# Side-chain changes in a minibinder designed against a BolA family protein

An arginine on a helix of the target, met by two helices of the starting binder, was the most distinctive residue of the site. The target was a BolA family transcriptional regulator from Hyphomicrobiales, and the binder was an 85-residue minibinder. All structures and binding changes were computed, and none was measured in the lab.

Target sequence: MSLQSRIETKLTAAFSPERLVVVNESHLHAGHHPDIDGTGETHMRVRIVSSAFIGMSRIARHRAINEILKSEIDAGLHALAIEPAVPGETTRW

Starting binder: SNNNLTPEQRAAHIALIDEILGEFMAWIKEKGTVTFQDKKILVQVMADNFGLDEDLSRQLLSKLKDVTEEKERRKISVKFILANQ

The two are predicted to dock like this:
Amino acid sequence: MSLQSRIETKLTAAFSPERLVVVNESHLHAGHHPDIDGTGETHMRVRIVSSAFIGMSRIARHRAINEILKSEIDAGLHALAIEPAVPGETTRW
Amino acid sequence: SNNNLTPEQRAAHIALIDEILGEFMAWIKEKGTVTFQDKKILVQVMADNFGLDEDLSRQLLSKLKDVTEEKERRKISVKFILANQ
């Protein structure tokens, strides 16, 4: 199972999102870090809209997502960009 | 995106900066330590809300680490964020 599919599965189970987009951006970061060659699944972007975030601060939303994805981060997900929103909040996507 | 803010949009933007940094500082005060993971999460939050890349977010944190007054922290943060959006 790809890292992208694992992220999608875990976040769907945890947050029942109305929108979820997971993007592999690893190719955009080749040469930004000396140990990243731009292949694989090292840089992921998560765009997620869920009512589960209602009442949660910005930091709390990010913490919750990082905790769900802890094993993936520990296994080599080098950078994780997260765009978490409540339904009805303005998003850039 | 944010280069021609109305007074209301600017006030909302400043309030968001205060909320995020205030929450982070209160959390650090209560917890007593800052882990590498804590800093990573704040960098993610800064990138999400203000468009600062990892390098710029780390630069901002470095500028704030010895600033104890909330008013001065706000001034530095607002100036930095607006200059780098």

Initially, binder helix 1 lay against target S57, R58, I59 and R63, while helix 2 also reached target H62, N66, L80, I82 and R92. Each candidate was made from, and compared with, the best design so far, called the parent.

## Candidate 1: I41A and D48T

In helix 2, binder I41 rested against target R63. Binder D48 hydrogen-bonded to target H62 and, through its backbone, to R92. Together, I41A and D48T were predicted to weaken binding greatly, and the parent was kept.

A41 touched target H62 and R63, while T48 bonded to the backbone of target I82 instead. Despite new salt bridges elsewhere, binder Q37 lost its bond to target N66. Disturbed hydrogen bonding along helix 2 may explain the loss, although neither change was isolated.

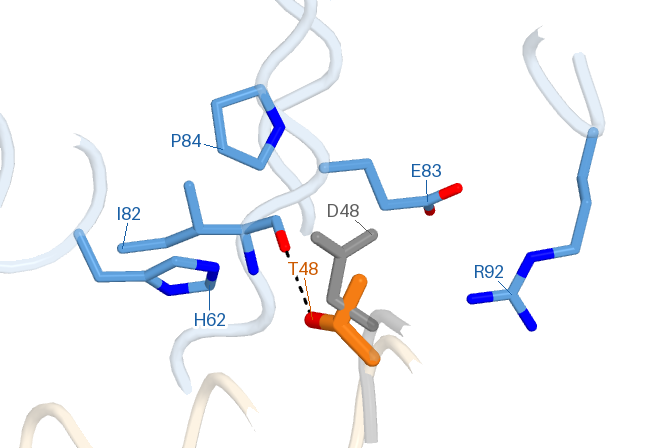
D48T with target H62, I82, E83, P84 and R92, showing the old side chain in gray, the new one in orange and target residues in blue. In every panel, a dashed line is a polar contact in that particular model; only those that persist from model to model count as bonds in the text.

## Candidate 2: I20V and F24L

In helix 1, binder I20 contacted target R58 and I59, whereas F24 only grazed I59. With I20V and F24L in the binder, its predicted affinity rose, and this candidate became the parent.

V20 kept the contact with target R58, and L24 settled against I59. Binder E19 gained a salt bridge to target R58, and binder E23 bonded to that arginine's backbone. The smaller hydrophobic side chains may have let helix 1 sit more favorably.

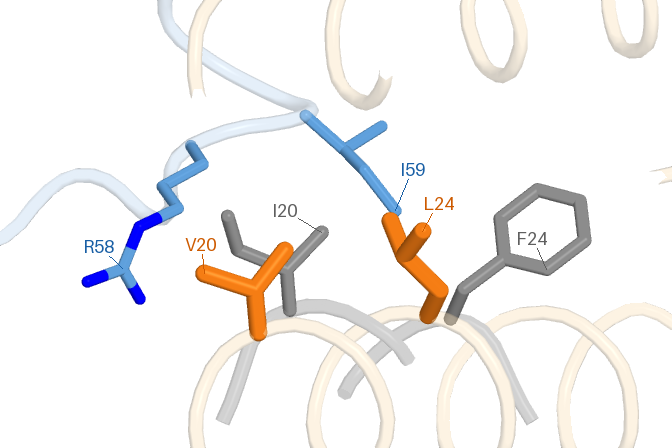
I20V and F24L with target R58 and I59, the old binder superimposed on the new pose.

## Candidate 3: L24Y and D55E

Binder L24 lay against target I59, while D55, in helix 3, had no lasting target contact. The L24Y and D55E mutations compromised predicted affinity and were dropped.

Neither new residue engaged the target, and the salt bridge from binder E19 to target R58 disappeared. The bulky tyrosine may have shifted helix 1 in this background, but its effect was not separated from that of D55E.

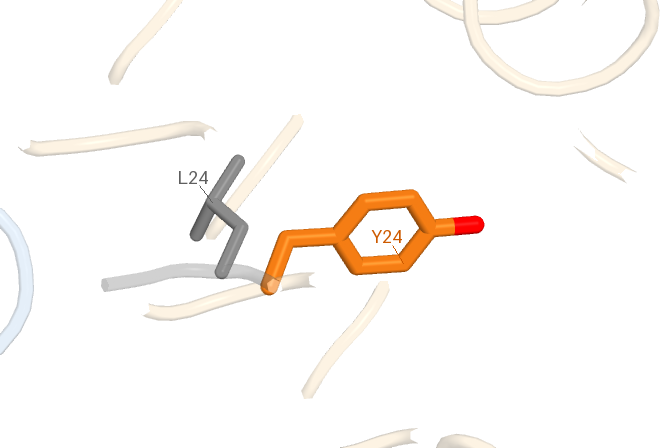
L24Y, with the old binder superimposed on the new pose and no target residue near enough to draw.

## Candidate 4: D48Y and Q59E

Binder D48 hydrogen-bonded to target H62, touched E83 and made a backbone bond to R92. Binder Q59, in helix 3, lay outside the interface. When D48Y and Q59E were applied, predicted binding went up, and both were carried forward.

Y48 gave up target H62 but kept the backbone bond and lay against target E83, P84, R92 and W93. The ring probably covered more surface while removing a negative charge beside E83. The contacts pointed to D48Y, although a contribution from Q59E could not be excluded.

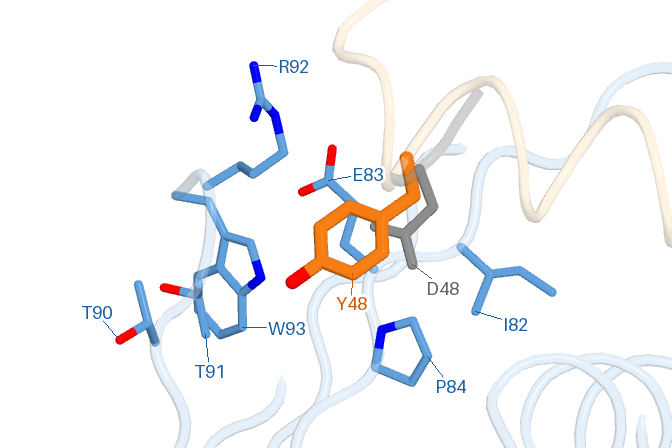
D48Y with target I82, E83, P84, T90, T91, R92 and W93.

## Candidate 5: E23Q, Y48D and E59Q

Binder E23 formed a salt bridge with target R58 and bonded to the backbone of R58 and I59. Binder Y48 covered the patch around target P84 and W93, and binder E59 had no steady partner. The predicted effect of E23Q, Y48D and E59Q on affinity was strongly detrimental, so the parent stayed.

Q23 only brushed the target, and D48 lay against target H62, A81 and I82. Binder E19 also lost its salt bridge. Giving up the aromatic contact while loosening the hold on target R58 plausibly accounted for the decline.

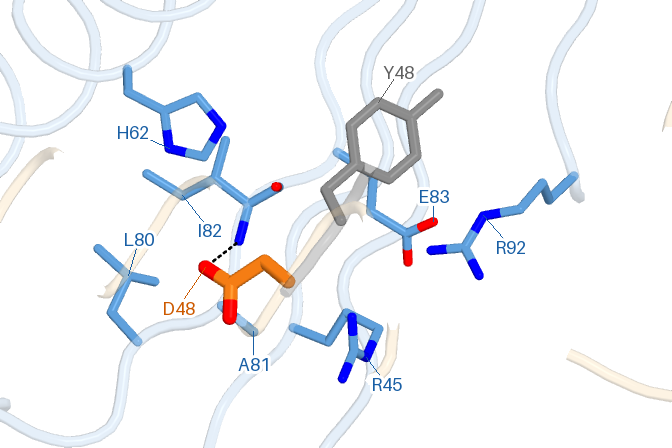
Y48D with target H62, A81, I82, E83 and R92 among the surrounding residues.

## Candidate 6: H13A, E23Q and N49F

Binder H13 grazed target R92, E23 held target R58 and I59, and binder N49 hydrogen-bonded to R58. In the model, H13A, E23Q and N49F weakened binding sharply, and they were discarded.

A13 made no stable contact, and Q23 kept a bond to the backbone of target R58 without the salt bridge. F49 leaned on R58 but could not replace the asparagine's hydrogen bond. Poorer polar pairing with this arginine was a possible cause.

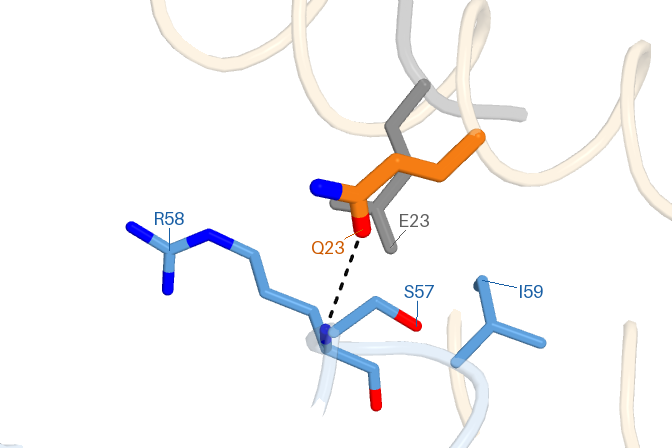
E23Q with target S57, R58 and I59.

## Candidate 7: V20I and D55E

Binder V20 touched target R58, and binder D55 lay off the interface. With the binder carrying V20I and D55E, its computed affinity fell, and the parent was retained.

I20 still touched target R58, but binder N49 lost its hydrogen bond to that residue. The extra carbon may have nudged the arginine away from a polar partner.

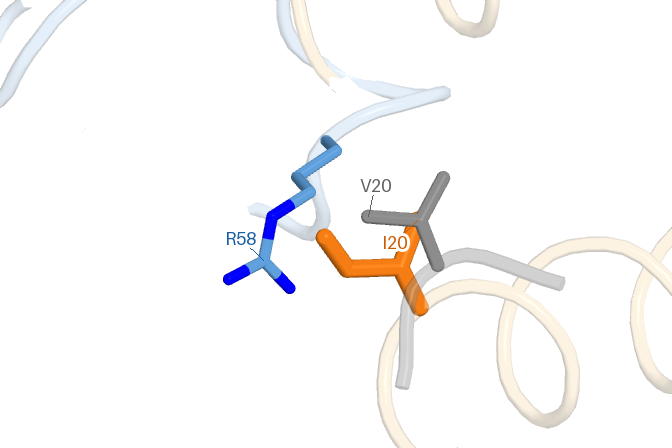
V20I with target R58.

## Candidate 8: E23L and W27T

Binder E23 made polar contacts with target R58 and I59, and W27, one helical turn along, covered target I59 and R63. The E23L and W27T mutations severely compromised modelled affinity and were not kept.

L23 lay against target I59 and R63, while T27 no longer engaged the target and binder E19 lost its salt bridge. A leucine side chain cannot hydrogen-bond and threonine lacks the reach of tryptophan, so either change could have contributed.

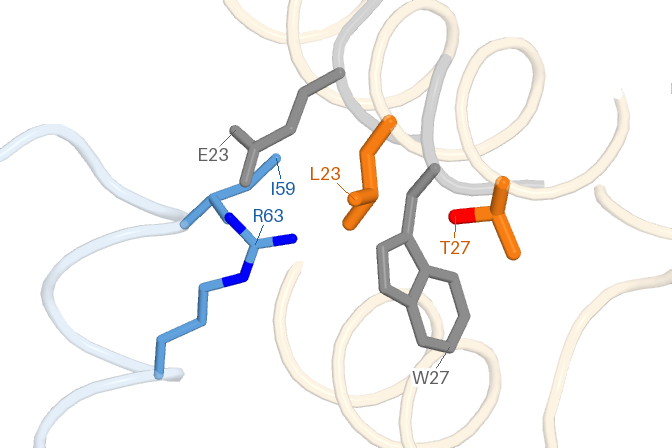
E23L and W27T with target I59 and R63, the old binder superimposed on the new pose.

## Candidate 9: I41Y and Q44V

Binder I41 sat against target H62, R63 and N66. Binder Q44 touched target I82 and hydrogen-bonded to H62, N66 and the L80 backbone. Once I41Y and Q44V were applied, predicted binding went down steeply, leaving the parent in place.

The binder could not be placed reliably, so no new contacts could explain the result. On chemical grounds, tyrosine may have been too large, and valine could not have supplied the glutamine's hydrogen bonds.

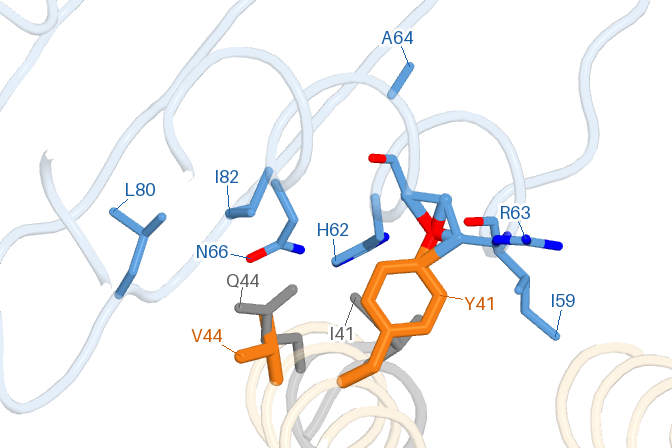
I41Y and Q44V with target I59, H62, R63, A64, N66, L80 and I82.

## Candidate 10: E23W, K40T and V45A

Binder E23 bonded to target R58 and I59, K40 skimmed target I73 and H78, and V45 nestled among target R58, I59 and H62. The expected effect of E23W, K40T and V45A on affinity was highly detrimental, and none was retained.

W23 rested on target I59 and R63 without the former hydrogen bonds, T40 had no stable contact, and A45 reached only target H62. Binder L24 and W27 both lost target I59, suggesting that the new tryptophan displaced its neighbors while alanine left a gap.

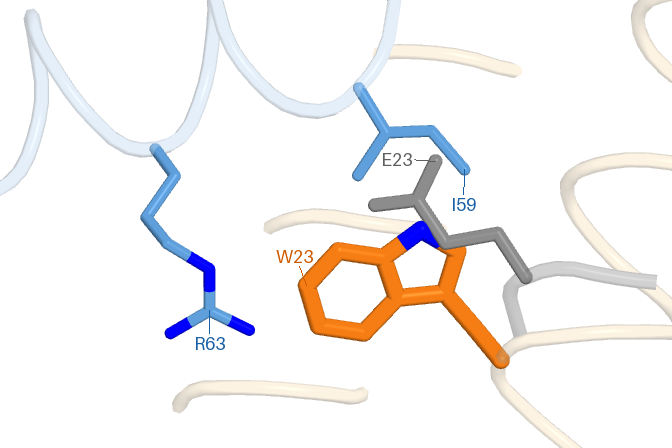
E23W with target I59 and R63, the old binder superimposed on the new pose.

## Candidate 11: E23Q, L24Y and V34M

Binder E23 paired with target R58 and the adjoining backbone, and L24 touched target I59. Binder V34, in a loop, had no regular contact. Together, E23Q, L24Y and V34M were predicted to strengthen binding, giving a new parent.

Q23 preserved the bonds to the backbone of target R58 and I59 and lay against S57 and I59. Y24 only grazed I59, and M34 stayed clear of the target. Elsewhere, binder L16 met target R58, E30 formed a salt bridge with target R63, and Q37 bonded to target N66. Because E23Q and L24Y had each appeared in poorer candidates, the gain may have depended on this combination reseating the binder.

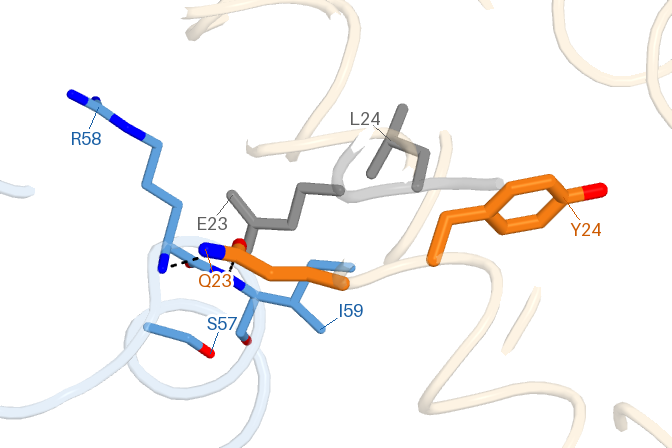
E23Q and L24Y with target S57, R58 and I59.

## Candidate 12: N49E and D55E

Binder N49 hydrogen-bonded to target R58 and, through its backbone, to R92, while binder D55 remained off the interface. With N49E and D55E in the binder, its predicted affinity held roughly steady, and the parent stood.

E49 formed salt bridges with target R58 and R92, while binder Q44 lost its close fit against target H62. The new charge pairs may have done little more than repay the cost of taking water away from the glutamate.

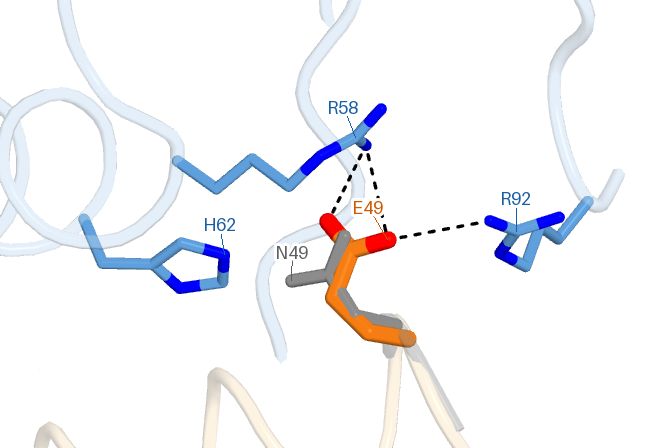
N49E with target R58, H62 and R92.

## Candidate 13: V20I, N49E and D55E

In this parent, binder V20 only brushed target R58 and I59, N49 bonded to target R58 and R92, and binder D55 had no target partner. The V20I, N49E and D55E mutations heavily compromised predicted affinity and were rejected.

I20 pressed on target R58 and E49 paired with it, but binder E19 lost its salt bridge. Only V20I distinguished this candidate from candidate 12, which tied the loss to isoleucine in this background, possibly through crowding of the arginine.

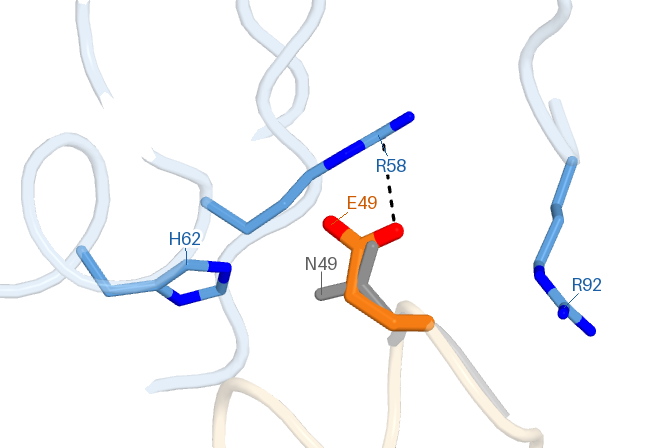
N49E beside target R58, H62 and R92.

## Candidate 14: M46Y, N49E and N84H

Binder M46 in helix 2 and N84 in helix 4 made no persistent target contacts, whereas N49 engaged target R58 and R92. When M46Y, N49E and N84H were applied, computed binding stayed about flat, and the parent was kept.

Y46 and H84 remained outside the interface, and E49 again paired with target R58. Glutamate and asparagine thus seemed roughly interchangeable at binder position 49.

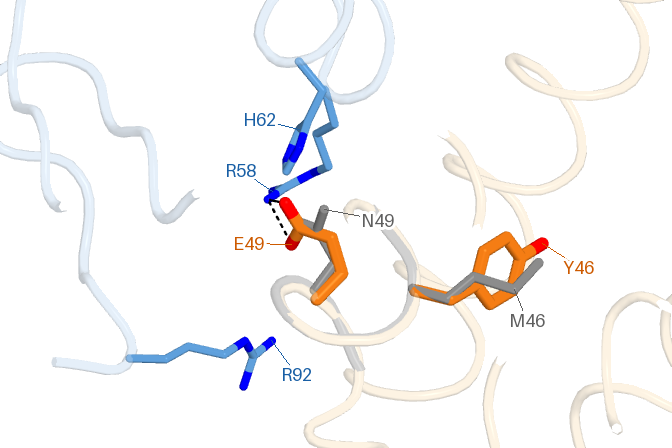
N49E and M46Y with target R58, H62 and R92.

## Candidate 15: D55E, S62R and D66G

Binder D55 and S62 in helix 3, and binder D66 in a loop, all lacked steady target contacts. Essentially no effect on affinity was predicted for D55E, S62R and D66G, and they were not adopted.

The replacements did not engage the target either, which probably explained why they were tolerated.

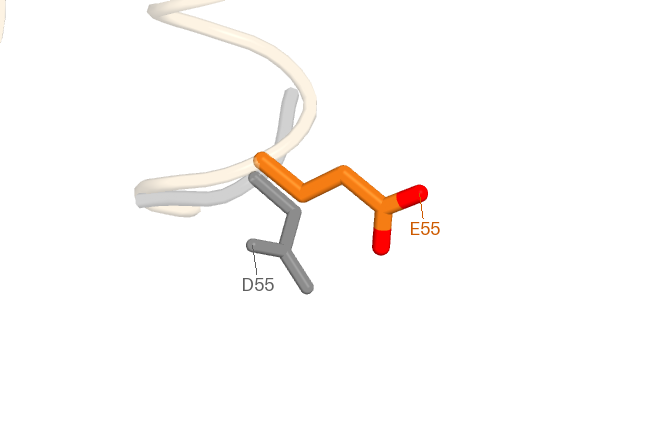
D55E, with no target residue near enough to draw.

## Candidate 16: V20I and N49E

Binder V20 lightly touched target R58 and I59, and N49 bonded to target R58 and R92. V20I with N49E was predicted to weaken binding greatly, so the parent remained.

E49 paired with target R58, and I20 only grazed I59. The salt bridges of binder E19 and E30 disappeared, as did the bond from Q23 to the backbone of target I59. Since N49E had been tolerated in candidates 12 and 14, V20I was the likelier cause, perhaps by shifting helix 1.

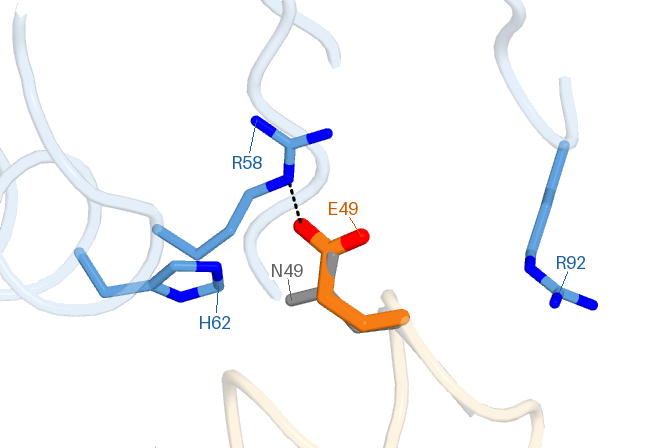
N49E alongside target R58, H62 and R92.

## The final design and what the target favored

Candidate 11 was the best overall, with a confidently modelled interface and far better predicted binding than the starting design. It carried I20V, E23Q, F24Y, V34M, D48Y and Q59E.

Final binder: SNNNLTPEQRAAHIALIDEVLGQYMAWIKEKGTMTFQDKKILVQVMAYNFGLDEDLSRELLSKLKDVTEEKERRKISVKFILANQ

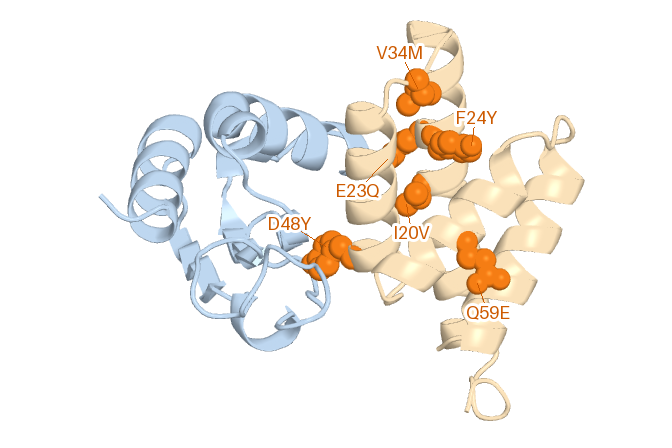
The whole final complex, with the target in pale blue, the binder in pale orange and side chains that differ from the start as orange spheres.

On binder helix 2, the predictions favored aliphatic I41 and V45 against the target helix around H62, with Q44 hydrogen-bonding to target N66 and the L80 backbone. They also favored tyrosine at position 48, against target P84, R92 and W93, and asparagine or glutamate at 49, facing target R58.

On helix 1, they favored a small valine at position 20, glutamine or glutamate at 23 to bond with the target backbone, and W27 over target I59 and R63. Acidic binder E19 and E30 complemented target R58 and R63, although neither was varied. The preference at position 24 appeared to depend on the accompanying changes.

The change most clearly disfavored by the predictions was isoleucine at binder position 20. Evidence from combined changes also argued against hydrophobic residues at 23, 44 or 49, against shrinking 27 or 45, and against alanine or tyrosine at 41.